Side-chain preferences of a nanobody against alpha-ribazole phosphatase

The target is alpha-ribazole phosphatase: MTQNATPAGATTILLIRHGETAWNAERRLQGHLDIALNAEGERQAAALGAALAGERIDLVVSSDLARARQTAEAIVRARGPHGIDRPGPQRDPQLRERCYGGFEGLLYSEIAARFPLEFAAWQARNVDAVLPPGKNQGETFRSFYERATKAILGHAARHPGQTLALVAHGGVLECAYRAALGLPLETPRDFKVHNASINRFVVEQGCLTLVSWGEIGHLRQTALDDLP

The starting nanobody, numbered sequentially rather than by an antibody scheme, is: EVQLVESGGGLVQPGRSLTLSCAASGFTISGNVMGWYRQAPGKQRELVAAIYEDSSQYADSVKGRFTISRDNAKNSIYLQMNSLRPEDTALYYCALVPVEDGDQDGEGGLYWGQGTQVTVSS

A model of the two together, with the target as the first chain:
């Protein structure tokens, strides 16, 4: 039986935030809305693919949202003509960003104007706060955390001893970081989650361990250049 | 430095009223969400009222009894608490929730006062 055929081995996870979208640039909330990469996001995805081309990656999985899928496709494409025969990125809707329900598609000021109570609860990290209804049913942060971590660990469990690239979203990366470091869900986020960053984890016996966080050396770092 | 200073708490009999005040300094309340939270002993902090511009909203437990208001000239907000009940006994906090400082994840940037005690007891 498969569960007894190979000793449990460490699975390496490269957890990657998708490249930039127009809505990242304008600070409009995306959630489950299917927004594609902008021109900068496409450049970031290409740079990411080039940076990873020489690394062992046994499988690429992405969220099924366009911004994540496009980023994953760039990783696969950069592995050269002989990499064309590799399976394309698999898609997993369980790697999607948090569903923000009625907040989706709105600027922060529009959310505050329409939903000041829910906006305040959200910003105060009430992890069980119910989001206003929208096109999609919103997730509490707690239910999102459970979904995202289960998906990551599930992929690792199915691929012992392998290296997986998982292309997902800022919220999914936050969940993995908190799970790996044992951070309570209600504490403030004091770590950066950059578009197209590479974040490395190891999974052993269902435990997620952080190896490195926030690798952006492959990027031109235009966000770091354009402030003061 | 951002500071929020609450005042107006105290001991009151059930059915009476109190007005809480919160004066902000170091950050303007205009253009941001302001809120009142409370925390009873042994319970989680809960949001009871929030205001943005002219829009205000309330937790179900206080609707019709509590009114949040703002005075931009004094950089202050208020909570009028009518028909107080023993269940309203809590430490009440003012919160300033910046709107323009949020990133894509939307968490962080919230400022708290030290709190003012409200005790409703016969």
């Amino acid at each position: 039986m498969t569960q007894n055929a190979t000793p449990a081995g460490a699975t390496t996870i490269l957890l990657i935030r998708h490249g930039e979208t127009a809505w990242n640039a304008e600070r409009r909330l995306q959630g489950h809305l299917d927004i594609a990469l902008n021109a900068e996001g496409e450049r970031q995805a290409a740079a990411l693919g080039a940076a990873l081309a020489g690394e062992r990656i046994d499988l690429v999985v992405s969220s099924d949202l366009a911004r994540a899928r496009q980023t994953a496709e760039a990783i696969v494409r950069a592995r050269g003509p002989h990499g064309i025969d590799r399976p394309g990125p698999q898609r997993d809707p369980q790697l999607r960003e948090r569903c923000y329900g009625g907040f989706e598609g709105l600027l922060y000021s529009e959310i505050a104007a329409r939903f000041p109570l829910e906006f305040a609860a959200w910003q105060a990290r009430n992890v069980d706060a119910v989001l206003p209804p929208g096109k999609n049913q919103g997730e509490t942060f707690r239910s999102f955390y459970e979904r995202a971590t289960k998906a990551i660990l599930g992929h690792a469990a199915r691929h012992p001893g392998q290296t997986l690239a998982l292309v997902a979203h800022g919220g999914v990366l936050e969940c993995a970081y908190r799970a790996a470091l044992g951070l309570p869900l209600e504490t403030p986020r004091d770590f950066k989650v950059h578009n197209a960053s590479i974040n490395r984890f190891v999974v052993e016996q269902g435990c997620l361990t952080l190896v490195s966080w926030g690798e952006i050396g492959h990027l031109r770092q235009t966000a770091l250049d354009d402030l003061p | 430095e951002v500071q929020l200073v609450e005042s107006g708490g105290g001991l009151v009999q059930p059915g009476r009223s109190l007005t809480l005040s919160c004066a902000a300094s170091g950050f303007t309340i205009s253009g941001n969400v302001m809120g009142w939270y409370r925390q009873a002993p042994g319970k989680q902090r809960e949001l009871v009222a929030a205001i943005y511009e002219d829009s205000s909203q309330y937790a179900d437990s206080v609707k019709g009894r509590f009114t949040i208001s703002r005075d931009n000239a004094k950089n202050s907000i208020y909570l009028q608490m009518n028909s107080l009940r023993p269940e309203d006994t809590a430490l009440y906090y003012c919160a300033l929730v910046p709107v323009e400082d949020g990133d894509q994840d939307g968490e962080g940037g919230l400022y708290w006062g030290q709190g003012t005690q409200v005790t409703v007891s016969s």

All structures and changes in binding described here come from computation, not measurement.

The first trial examines V99S in CDR3, and predicted binding is greatly diminished. Valine rests against target residues Y108, S109, A112 and F119, whereas the serine variant cannot be placed reliably on the target. A small hydroxyl side chain is probably a poor cover for this largely nonpolar patch. The starting design remains the baseline, the best design so far.

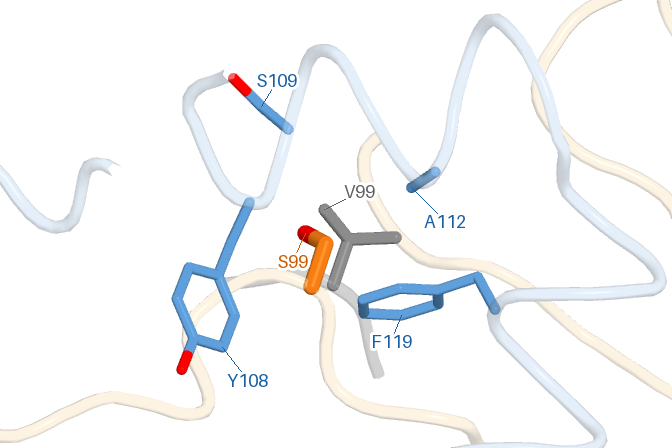
V99S beside target Y108, S109, A112 and F119, with the old side chain gray, the new one orange and target residues blue. Here and below, any dashes link polar atoms that lie close in one sampled model; a bond that most other predictions lack is treated as absent in the text.

The predicted effect of Y52F in CDR2 is neutral. Both rings lie against target A112 and A113, which suggests that the tyrosine hydroxyl adds little here. The baseline keeps tyrosine.

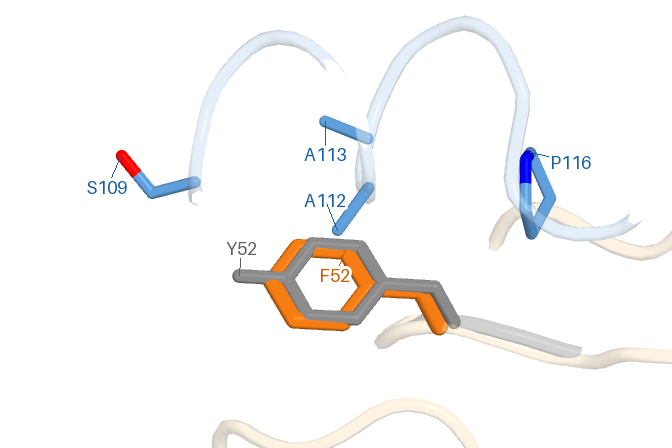
Y52F with target S109, A112, A113 and P116.

For the CDR3 variant Q104Y, the modelled strength of binding persists at about the same level. Glutamine has no stable partner in this baseline, and tyrosine only grazes target Y108 and R189, presumably burying too little of its ring to matter. The mutation is set aside.

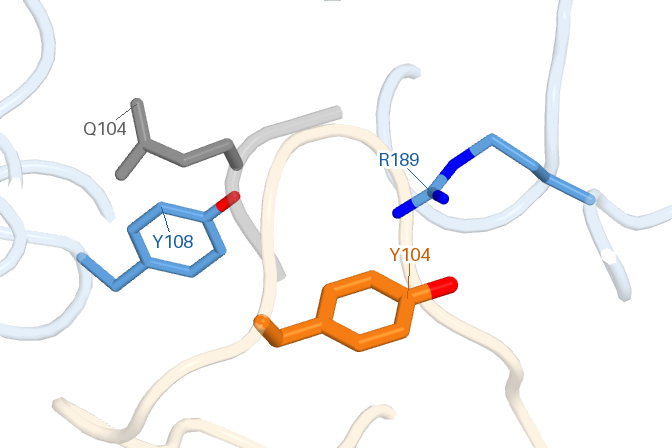
Q104Y near target Y108 and R189, with the old binder overlaid on the new pose.

Predicted affinity for the P98L variant goes down sharply. This CDR3 proline only brushes target F119, yet with leucine the model finds no dependable binding arrangement. So slight a contact does not explain the loss; proline may instead restrain the backbone between binder V97 and V99, which both meet the target. Proline stays.

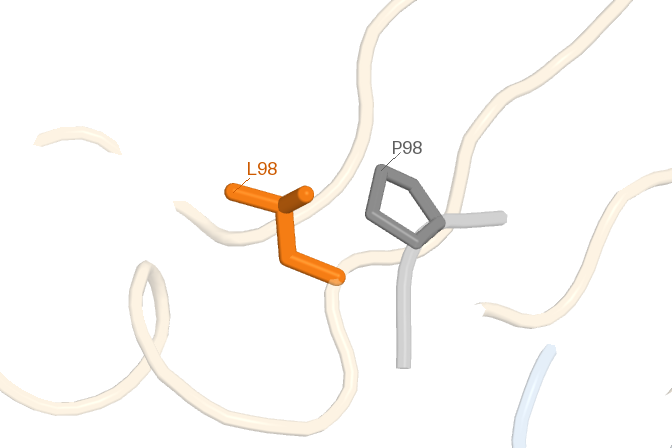
Close-up of P98L in the binder.

The next trial examines S55N in CDR2, which enhances predicted binding. Asparagine preserves the hydrogen bond that serine makes to the backbone of target A113 and also leans on target P116, although binder Q57 stops packing against target L117. The longer polar side chain seems to cover more surface while still reaching the same backbone. S55N enters the baseline.

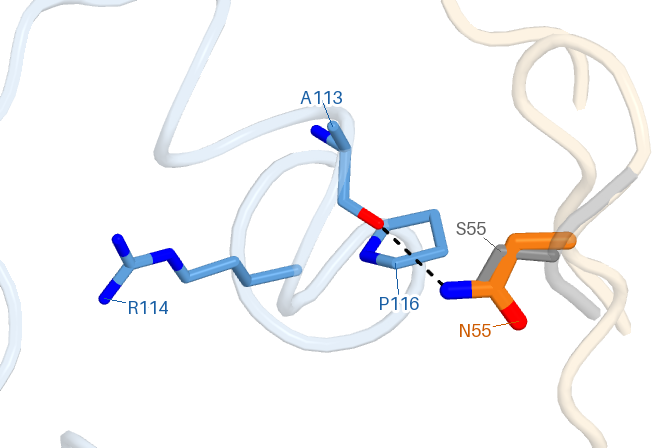
S55N with target A113, R114 and P116.

The computed effect of E107L in CDR3 is neutral. Glutamate forms a salt bridge with target R98 and a hydrogen bond to target W122, but sits near the like charge of target E174. Leucine instead lies against target R189 and D190, while binder L110 loses touch with target Q123. The gains and losses may cancel, and glutamate is retained.

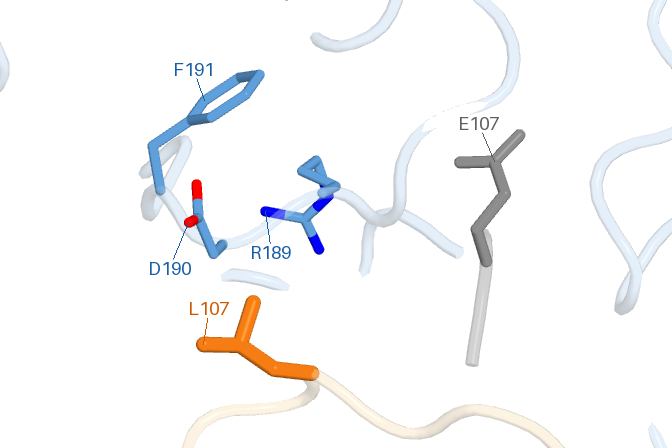
E107L near target R189, D190 and F191, with the old binder overlaid on the new pose.

For the CDR3 variant D103F, the expected strength of binding holds roughly steady. Aspartate has no consistent contact in this baseline, while phenylalanine reaches target R27 and P228, and binder L110 again parts from target Q123. The new packing brings no net benefit, so the baseline stands.

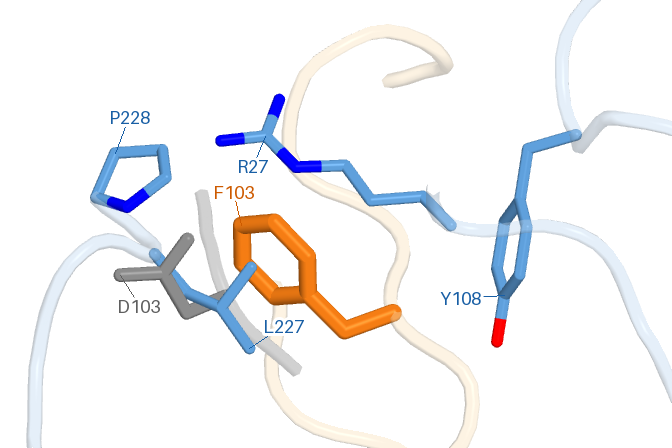
D103F near target R27, Y108, L227 and P228, with the old binder overlaid on the new pose.

Predicted affinity for the CDR3 variant L110V goes up. Valine meets the same target residues as leucine, Q123 and A124, and elsewhere the backbone of binder D101 gains a hydrogen bond to target R27. The shorter side chain may let the loop settle more favorably. L110V is carried forward, making the baseline S55N+L110V.

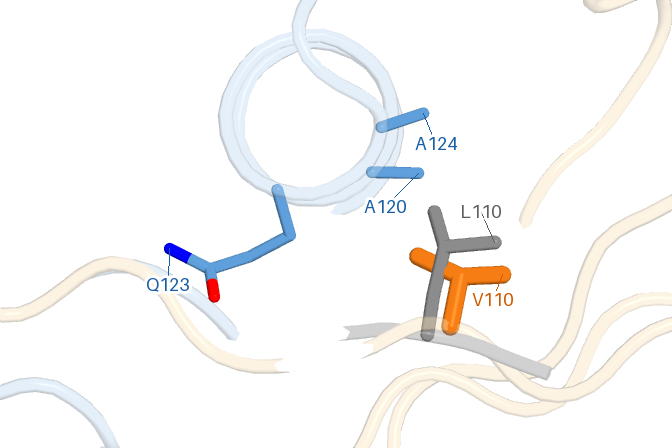
L110V with target A120, Q123 and A124.

Here Y52F is examined on the updated baseline, and predicted binding is essentially unaffected. Either ring covers target A112 and A113, so the hydroxyl again appears dispensable. The bond from binder D101 to target R27 disappears without evident cost, which cautions against crediting it for the preceding gain. The mutation is not adopted.

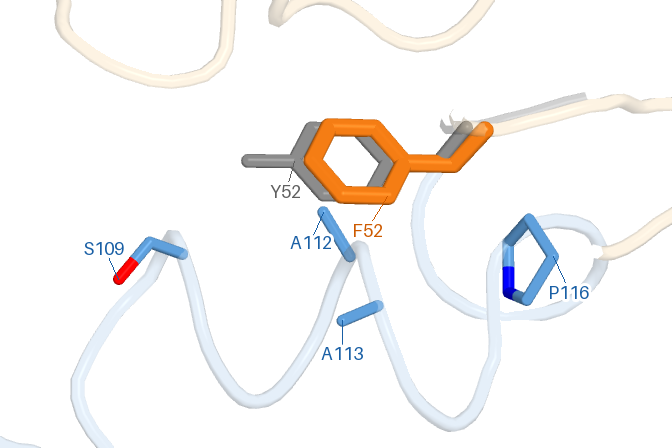
Y52F beside target S109, A112, A113 and P116.

The modelled effect of D101Y in CDR3 is neutral. Both residues bond to target R27 through their own backbone, an interaction that needs no particular side chain, which may explain why so large a chemical change is tolerated. Aspartate remains.

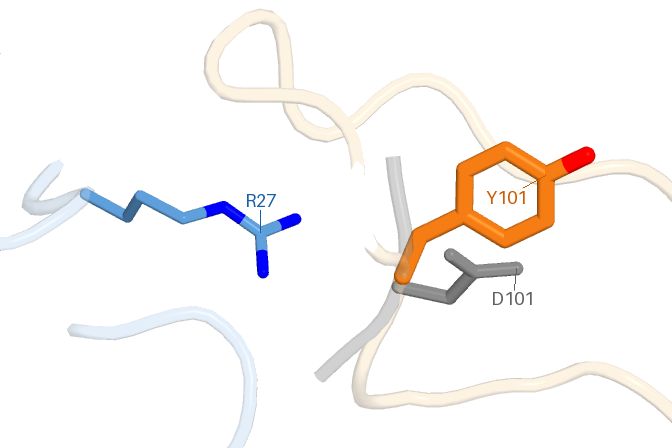
D101Y with target R27.

For the V99L variant, the predicted strength of binding shrinks. Leucine touches target Y108, S109, A112 and F119 just as valine does, but binder V33 loses contact with target P116, and binder D101 loses its bond to target R27. Taken with V99S, this suggests a site that needs a nonpolar group of limited size, with extra length displacing its neighbors. Valine is kept.

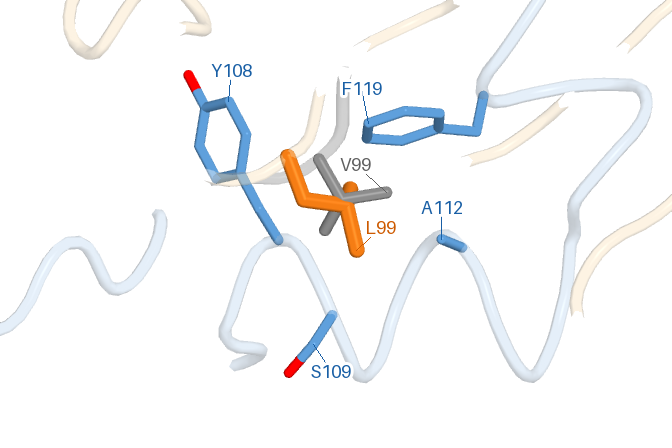
V99L with target Y108, S109, A112 and F119.

Predicted affinity for the D103I variant stays about the same. In the current baseline, aspartate forms a salt bridge with target R189, and isoleucine trades this for contact with target D226. The charge pair, absent from an earlier baseline, is probably loosely held. The baseline is unchanged.

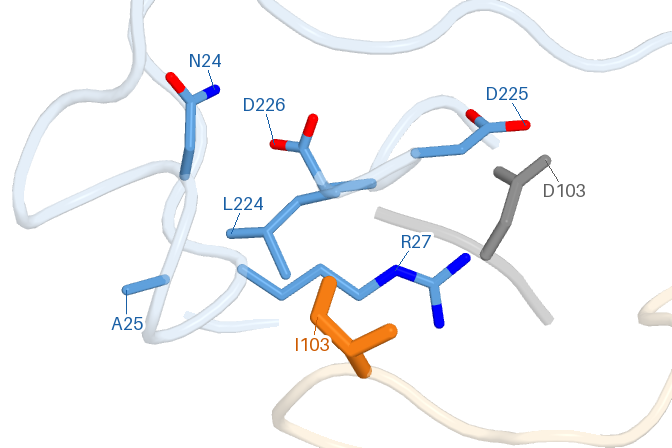
D103I near target N24, A25, R27 and L224 to D226, with the old binder overlaid on the new pose.

The following trial examines P98N, which diminishes predicted binding. Proline's light touch on target F119 gives way to no lasting contact, although binder Q57 regains its packing against target L117. Since both a nonpolar and a polar replacement fare worse, proline's value plausibly lies in shaping the loop, and it is retained.

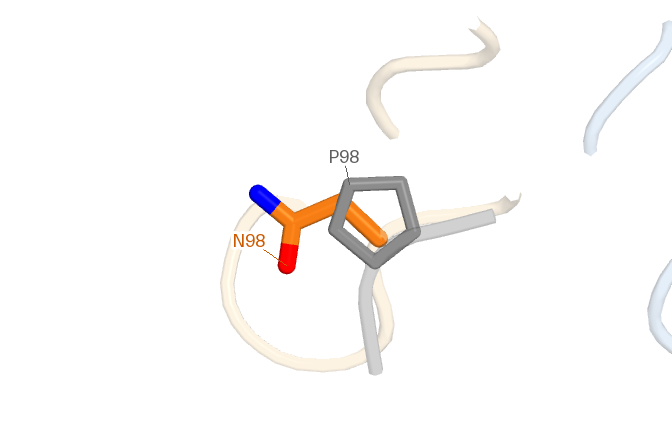
Close-up of P98N in the binder.

The computed effect of Y52A is neutral. The ring's contacts with target A112 and A113 vanish, and alanine sits against target P116. Binder N55 gains a hydrogen bond to the backbone of target R114 and binder Q57 settles against target L117, while the bond from binder D101 to target R27 is lost. Adjustments within CDR2 may compensate for the missing ring. The baseline keeps tyrosine.

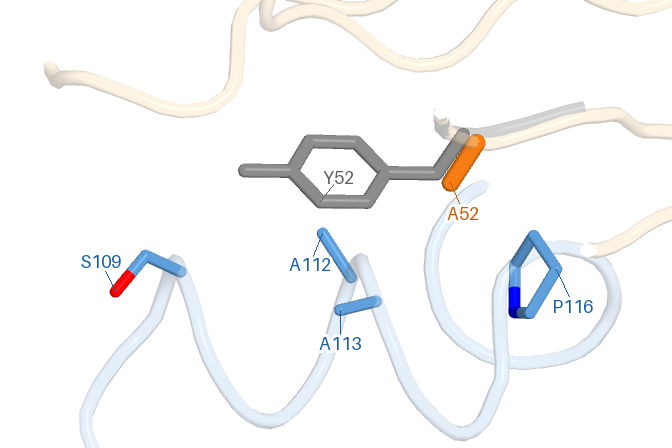
Y52A with target S109, A112, A113 and P116.

For the CDR3 variant V97F, the modelled strength of binding grows. Phenylalanine keeps valine's contacts with target F119, A120 and Q123 and extends to A124, while binder V110 gives up target Q123 and A124. Binder D101 also gains hydrogen bonds to the backbone of target Y108 and S109 and to the S109 side chain. The ring appears to cover this helical surface more fully and may reposition the loop. V97F joins the baseline.

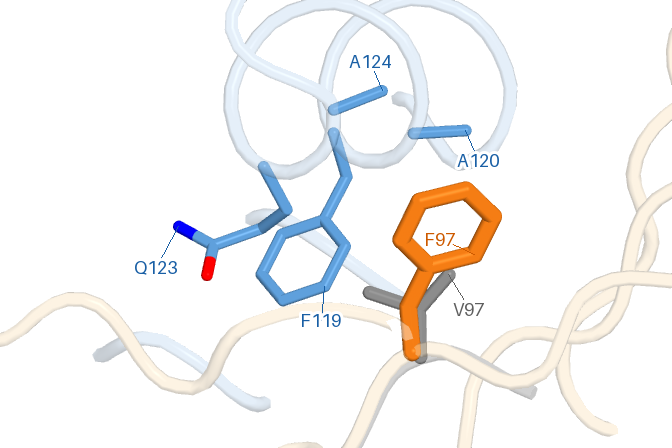
V97F with target F119, A120, Q123 and A124.

Predicted affinity for the Y52T variant goes down steeply. Threonine touches target P116 in place of A112 and A113. Binder Q57 gains packing against target L117 but loses its bond to the backbone of target R114, and binder D101 loses those to the backbone of target Y108 and S109. Because alanine is tolerated in an earlier trial, removing the ring is not a sufficient explanation. Threonine's branched, polar side chain may fit badly, or the ring may matter more once F97 is present. Tyrosine stays.

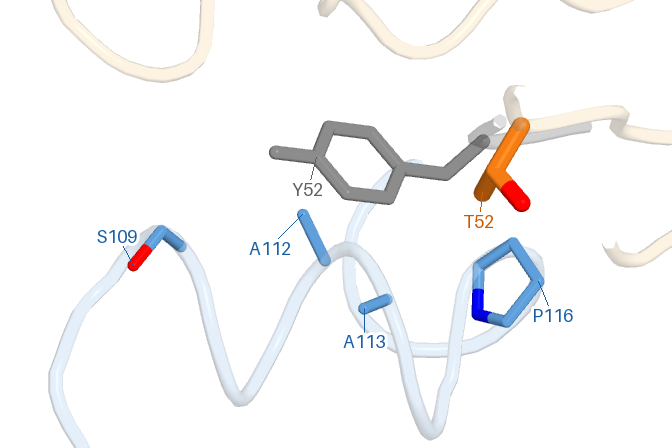
Y52T with target S109, A112, A113 and P116.

Here D103Y is examined, and expected binding is largely unaffected. Aspartate now only skims target R17, R27 and Y108, whereas tyrosine lies along target L224, D225 and D226, and a hydrogen bond forms between the backbones of binder G102 and target E26. The added contacts give no clear advantage, consistent with a mobile stretch of loop, and the mutation is left out.

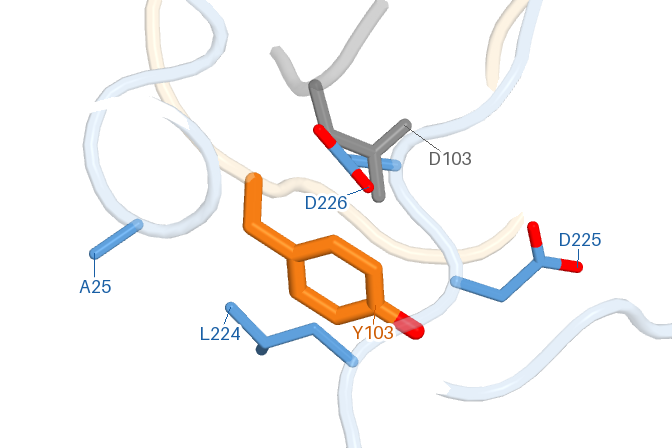
D103Y near target A25, L224, D225 and D226, with the old binder overlaid on the new pose.

The best design overall is S55N+V97F+L110V, which is predicted to bind far better than the start and has a confidently modelled interface. Its sequence is: EVQLVESGGGLVQPGRSLTLSCAASGFTISGNVMGWYRQAPGKQRELVAAIYEDNSQYADSVKGRFTISRDNAKNSIYLQMNSLRPEDTALYYCALFPVEDGDQDGEGGVYWGQGTQVTVSS

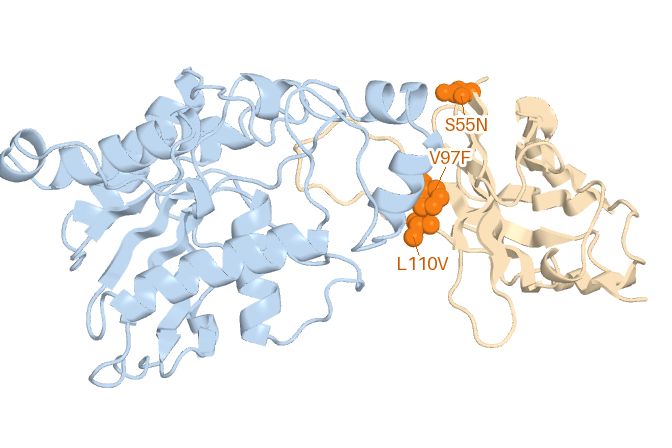
The whole final complex, with the target pale blue, the binder pale orange and the side chains changed by S55N+V97F+L110V as orange spheres.

The predictions favor a binder that covers the mostly helical target surface from Y108 to A124 with nonpolar side chains and hydrogen-bonds to its backbone. In CDR3, this means an aromatic ring at position 97, proline at 98, a compact valine at 99, and valine rather than leucine at 110. In CDR2, asparagine at 55 combines a hydrogen bond with packing, and a ring at 52 is the safest choice. Binder V33, L47 and A50 supply further packing, and Y37 and Q57 bond to the target backbone, although none of these is varied. Binder D101 bonds to target R27, Y108 and S109, but its replacement is untested alongside F97.

The predictions disfavor replacing binder P98, placing serine or leucine at 99, and combining threonine at 52 with F97. Larger or more hydrophobic residues at binder positions 103, 104 and 107 find new contacts outside the main patch without improving predicted affinity.